Engineer: A tyrosine near the target's N terminus sits among several binder residues at the start. The target is a MobV family relaxase from Bacillaceae, possibly just one domain, and the binder is a nanobody, numbered sequentially along its chain.

Target: MSYSIFRVQGIKTLSDLRGLGKHNSERVSETNLDIDKERSKDNIELIECSSYLNKFNDITAKMKEEHNERMKTIRKDRVKSFENAINSAHNDVACEFLFSSDEVFFKDMTREQIESWAKDSLEFVAKDIGITKDKIIHASVHMDEKTPHLHVVAVPLVKAYDGRRKQEVLQINRKHFIKTREDLSKLQDIYHQRMNE

Starting nanobody: QVQLQESGGGLVQAGGSLRLSCAASGTTSSIDAMGWYRQAPGKERELVASISRGGSTNYADSVKGRFTISRDNAKNTVYLQMNSLKPEDTAVYYCAVALWFSGDDIELGFYWGQGTQVTVSS

The two are predicted to dock like this:
Amino acid sequence: MSYSIFRVQGIKTLSDLRGLGKHNSERVSETNLDIDKERSKDNIELIECSSYLNKFNDITAKMKEEHNERMKTIRKDRVKSFENAINSAHNDVACEFLFSSDEVFFKDMTREQIESWAKDSLEFVAKDIGITKDKIIHASVHMDEKTPHLHVVAVPLVKAYDGRRKQEVLQINRKHFIKTREDLSKLQDIYHQRMNE
Amino acid sequence: QVQLQESGGGLVQAGGSLRLSCAASGTTSSIDAMGWYRQAPGKERELVASISRGGSTNYADSVKGRFTISRDNAKNTVYLQMNSLKPEDTAVYYCAVALWFSGDDIELGFYWGQGTQVTVSS
Repeated sequence: MSYSIFRVQGIKTLSDLRGLGKHNSERVSETNLDIDKERSKDNIELIECSSYLNKFNDITAKMKEEHNERMKTIRKDRVKSFENAINSAHNDVACEFLFSSDEVFFKDMTREQIESWAKDSLEFVAKDIGITKDKIIHASVHMDEKTPHLHVVAVPLVKAYDGRRKQEVLQINRKHFIKTREDLSKLQDIYHQRMNE
Repeated sequence: QVQLQESGGGLVQAGGSLRLSCAASGTTSSIDAMGWYRQAPGKERELVASISRGGSTNYADSVKGRFTISRDNAKNTVYLQMNSLKPEDTAVYYCAVALWFSGDDIELGFYWGQGTQVTVSS
């Protein structure tokens, strides 16, 4: 029985995504370098990633192909690279979910029990939010805070109608998965319920 | 800094009722989750009931059907209606709240009240 909750944050640009990748990797390196050795070895990798930008490129490869095909029929002076197009769009390029709970929930948990909680939380992302694991850049439990925090970095990639292009296109659009504050509130309730089974 | 003010504890006969309340102050942000823990002498602190910002509730099996949690988001206040009290319910009851802080890292903040004694005599 738990106080389990989550939070979502947008990642605006590829530069921000690169910085987050360094921060999350250096969090592991920082805990090794910051002399909190008791905790740094305990980080749990659910979906490993050595390069956030390389993983982003893999996940969005078909979106890039669709973009490049569209550019063949556009006036030459309006052609943009895929990277320039997504960095200049008003939609974020990715998002990060953070999951945690109260100290009493995690007290006396083994590493296997914490990993199980993290896998259940990741399943919530895939099943209830609907961002499947093939769209996840990185999933890792950070053990260097007061309670374990699961970080899930995801590309909210969806094929949906685009009015400007007048067709369904692959796009990065978090609002397709979490449209309103009420949807977010419902998802908080679902997560809360799921973690109290 | 979040501060929690509990009230409503006391001594009650078995089968009786009490209502706990807890008001949170020191933040302008919405509180993400609220609830009640309890700790009996010589036992571990356990979650009794929780309520999410959206109103989803959860209860320990030992209190299901007897206790009801509710919250007033406008007042940042959580309530625990305790009916059909048993001597086993004797404990210090702690209000608890959770909210996300954005600093250098985003981190869950978890805060406790001072506790209020509930004593159920047989």

Analyst: That tyrosine is the target's Y3, met by the nanobody's framework and CDRs, while CDR3 also reaches across the target's strands. Every structure and binding effect here is a model prediction, not an experimental finding.

Engineer: What does S52->R + W100->F do to the nanobody?

Analyst: The pair is predicted to weaken binding sharply, and no reliable complex emerges. S52 in CDR2 only grazes the target's D189, whereas W100 in CDR3 lies across its I5, F6, R7, L98, F99 and H149. A smaller ring may cover that patch poorly, or arginine may crowd CDR2; the effects can't be separated. The start remains the working design.

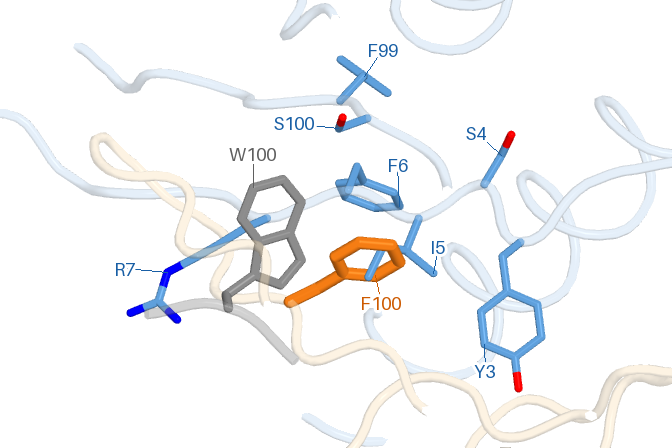
W100->F on the earlier pose near target Y3, I5, F6, R7 and F99, with the old side chain gray, the new one orange and target residues blue. Throughout, dashed lines are the polar contacts of just the one model drawn; the discussion ignores those that don't recur across predictions.

Engineer: And D105->A, in CDR3?

Analyst: Predicted binding weakens greatly, so the edit is dropped. The aspartate makes a hydrogen bond to the target's H23 and a salt bridge with R27. Alanine can make neither, which probably explains why the binder no longer settles into a dependable position.

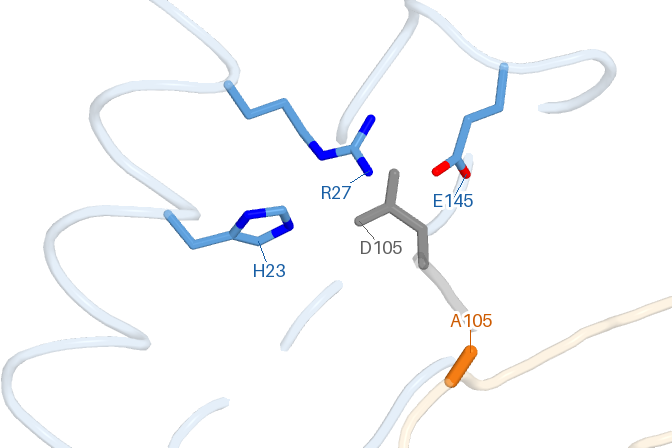
D105->A on the earlier pose, beside target H23, R27 and E145.

Engineer: What about a larger residue there, D105->F?

Analyst: This too is predicted to weaken binding severely, leaving the placement uncertain. A ring could in principle stack against histidine or arginine, but it lacks the carboxylate. With small and large neutral residues faring alike, the polar pairing seems to matter more than size. D105 stays.

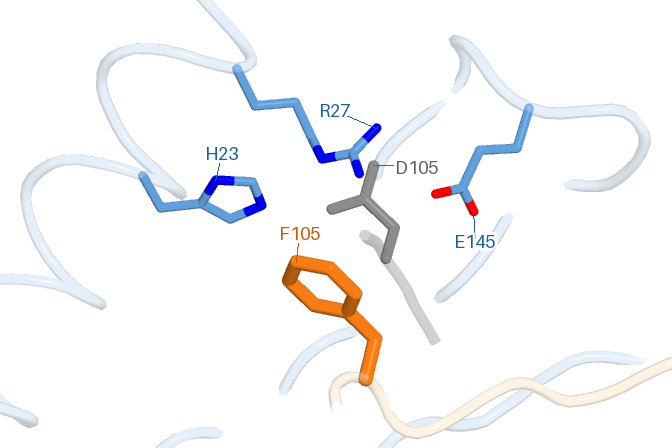
D105->F on the earlier pose, beside target H23, R27 and E145.

Engineer: How does F101->Y fare, also in CDR3?

Analyst: It is predicted to strengthen binding and enters the working design. Neither ring holds a lasting contact with the target, so any effect is presumably indirect. The binder's L47 gains a backbone hydrogen bond with target M1, and its E107 now rests against E145, while its M34 and A98 lose contacts with Y3. These shifts don't clearly explain the gain.

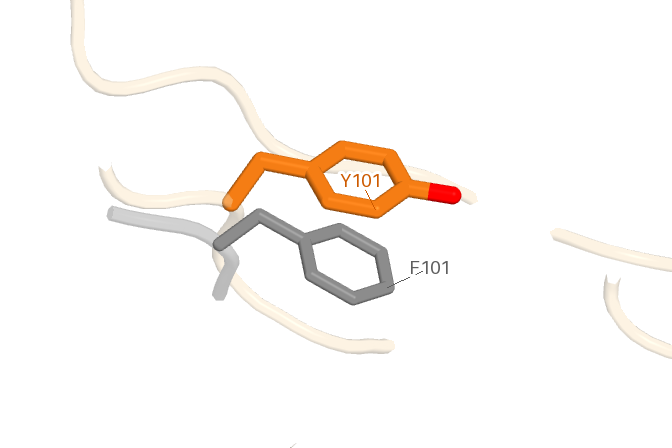
F101->Y, with no target residue close enough to be drawn.

Engineer: Next is Y59->L + D105->I.

Analyst: Binding is expected to weaken drastically, and the pair is discarded. No convincing arrangement forms. Y59 in CDR2 only brushes the target's M1, but isoleucine at 105 again forfeits the bonds to H23 and R27. The earlier steps make that the likely cause, though Y59->L may contribute.

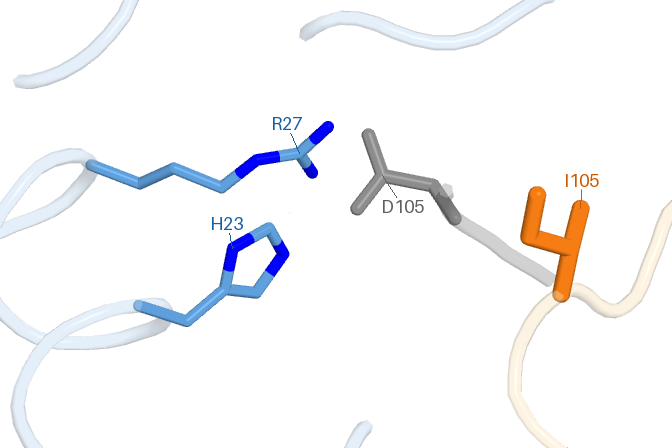
D105->I on the earlier pose, beside target H23 and R27.

Engineer: What happens with S30->I + G109->Y?

Analyst: The prediction is much weaker binding, so neither is kept. Position 30 in CDR1 has no persistent target contact before or after. In CDR3, tyrosine reaches the target's I5 where glycine had no regular partner, but the nanobody docks differently. The bulky ring may force that move, though either edit could be responsible.

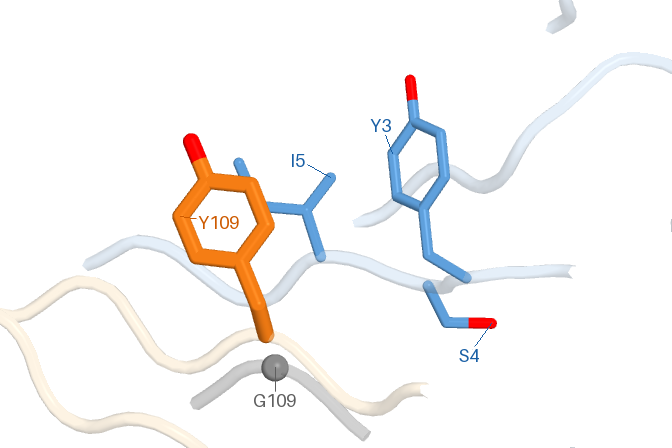
G109->Y near target Y3, S4 and I5, with the old binder laid onto the new pose.

Engineer: And D32->I, in CDR1?

Analyst: It is predicted to weaken binding heavily and is set aside. The aspartate just skims the target's I5, so a hydrophobic partner might seem suitable, yet the complex becomes too uncertain to interpret. So light a contact doesn't account for that; perhaps D32 supports the loop's shape.

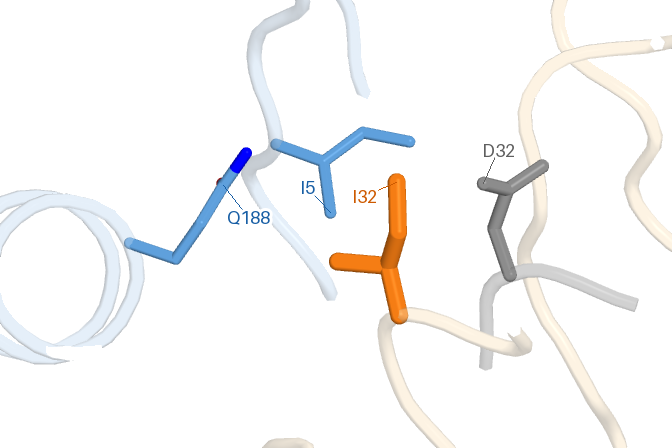
D32->I near target I5 and Q188.

Engineer: What does S56->K do in CDR2?

Analyst: Modelled binding weakens by a wide margin, and serine stays. Its hydroxyl forms a hydrogen bond with the target's D189. Lysine offers the opposite charge to D189 but merely lies against it, without a salt bridge, and the binder's W112 also loses a hydrogen bond to target E103. A short donor seems to fit this spacing better.

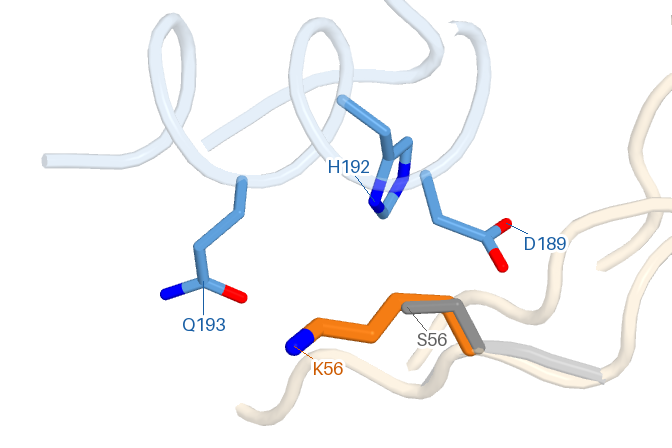
S56->K near target D189, H192 and Q193, with the old binder laid onto the new pose.

Engineer: Back in CDR3, how about I106->H?

Analyst: That is predicted to weaken binding, though less severely, and isn't carried forward. Isoleucine nestles against the target's R7 and L98; histidine keeps only L98. A branched hydrocarbon probably suits leucine and the arginine's aliphatic stem better than a flat, polar ring.

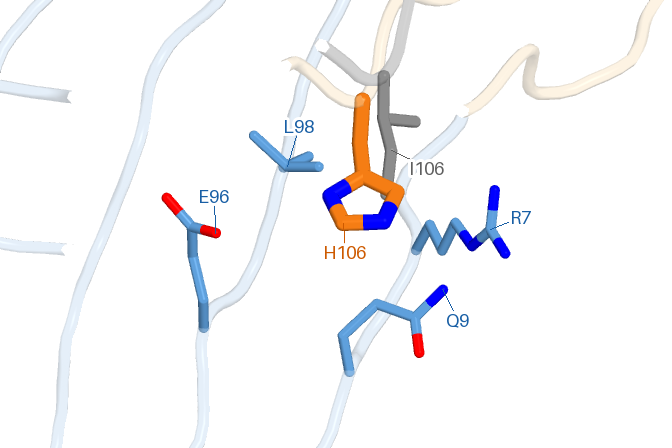
I106->H near target R7, Q9, E96 and L98.

Engineer: And its neighbour, E107->T?

Analyst: A large weakening of binding is predicted, so glutamate remains. It rests against the target's E145, and removing one of two neighbouring acids might look helpful, but the variant finds no trustworthy pose. The contacts leave this unexplained, although a beta-branched residue could distort CDR3.

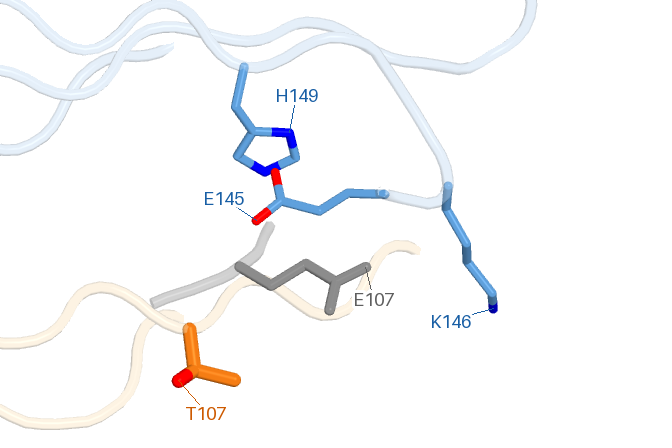
E107->T on the earlier pose, near target E145, K146 and H149.

Engineer: What comes of S50->R, in CDR2?

Analyst: It is expected to weaken binding greatly, and the working design is unchanged. Serine sits directly against the target's Y3, and with arginine the docking is unresolved. There is probably no room for a long, charged side chain beside that ring.

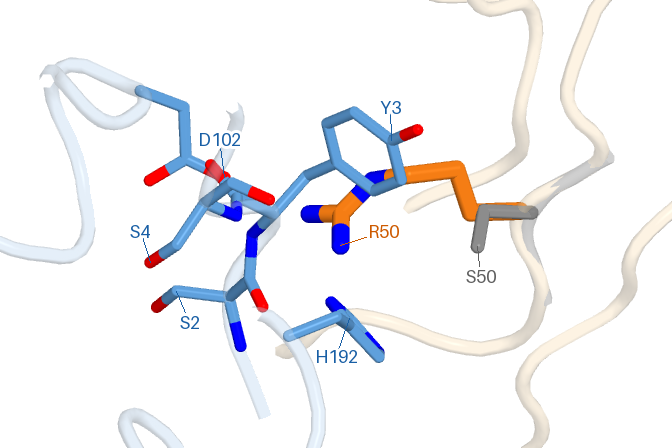
S50->R on the earlier pose, near target S2, Y3, S4, D102 and H192.

Engineer: How does A33->T in CDR1 compare?

Analyst: Predicted binding is far weaker, so alanine is retained. Both residues touch the target's Y3. The binder even gains contacts, from D32 to I5 and from A98 to Y3, while W112 loses its hydrogen bond to E103. That hardly explains so large a drop, but the branched side chain may nudge the binder out of alignment.

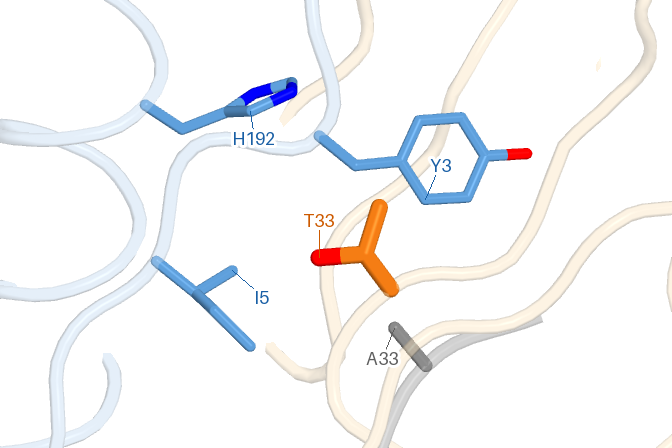
A33->T near target Y3, I5 and H192.

Engineer: And A98->I, in CDR3?

Analyst: This step is predicted to strengthen binding, and it joins Y101 in the working design. Alanine has no consistent target contact at this stage, whereas isoleucine reaches Y3. The longer hydrophobic side chain plausibly fills a gap beside the ring.

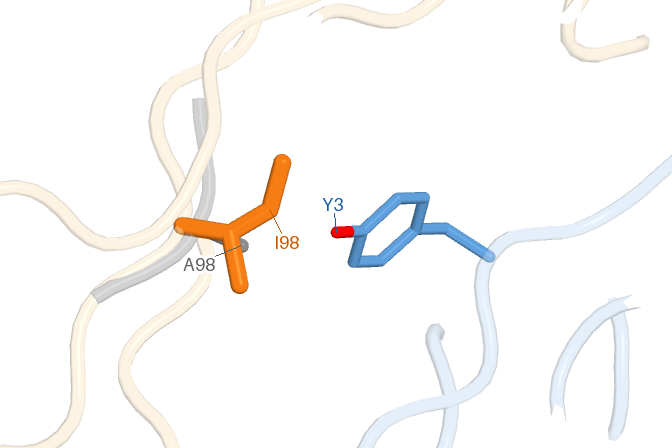
A98->I beside target Y3.

Engineer: What about S50->G + G109->V?

Analyst: Together they are predicted to strengthen binding, and both are carried forward. Glycine makes only faint contact with the target's Y3, and valine, like the glycine it replaces, has no stable partner. The binder's N58 gains a hydrogen bond to H192 and its W100 gains contact with F99, while its Y37 loses V104. More room for Y3 or a stiffer CDR3 could be responsible, but neither edit appears alone.

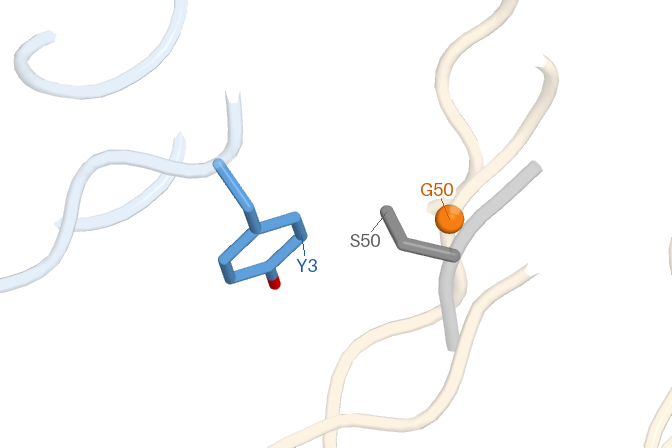
S50->G beside target Y3.

Engineer: What does F110->Y do, in CDR3?

Analyst: Binding is predicted to weaken substantially, so phenylalanine stays. Both rings lie against the target's S101 and D102. Tyrosine adds hydrogen bonds to the backbone of Y3 and D102, while the binder's I106 loses contact with R7. Burying the hydroxyl may cost more than those bonds repay, or may shift the loop.

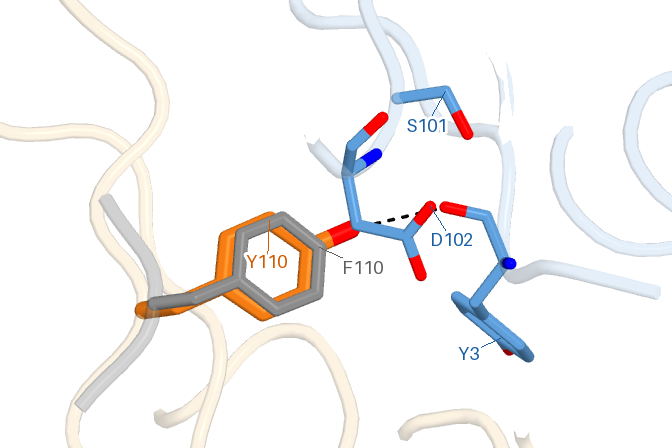
F110->Y near target Y3, S101 and D102.

Engineer: Which design comes out best overall?

Analyst: The one carrying S50->G + A98->I + F101->Y + G109->V. It is predicted to bind far more strongly than the start, with a confidently modelled interface.

Final nanobody: QVQLQESGGGLVQAGGSLRLSCAASGTTSSIDAMGWYRQAPGKERELVAGISRGGSTNYADSVKGRFTISRDNAKNTVYLQMNSLKPEDTAVYYCAVILWYSGDDIELVFYWGQGTQVTVSS

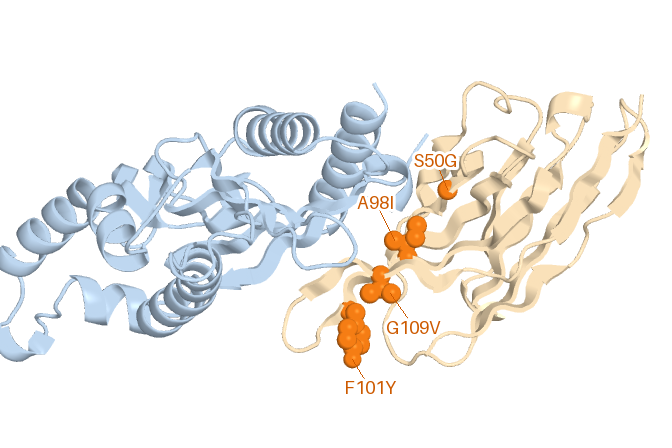
The whole final complex, with the target pale blue, the binder pale orange and side chains that differ from the start as orange spheres.

Engineer: So what does this target want from a binder?

Analyst: The predictions favor a snug, largely hydrophobic surround for the target's Y3: the binder's A33, L47 and I98, with little bulk at 50. Across the target's strands they favor the large ring of W100, aliphatic I106 and L108, and phenylalanine at 110, though L108 is never varied and W100 changes only in a pair.

Among the binder's polar positions, they favor an acid at 105 for H23 and R27, a short donor at 56 for D189, and keeping D32 and E107. The unedited Y37, E44 and N58 add bonds to the target's D102, K107 and H192. Y101 and the G50 and V109 pair seem to help indirectly.

They argue against neutral replacements for D105, long cations at 50 or 56, and added polar groups at 33, 106 or 110. An extra hydrogen bond or an opposite charge alone doesn't ensure stronger predicted binding.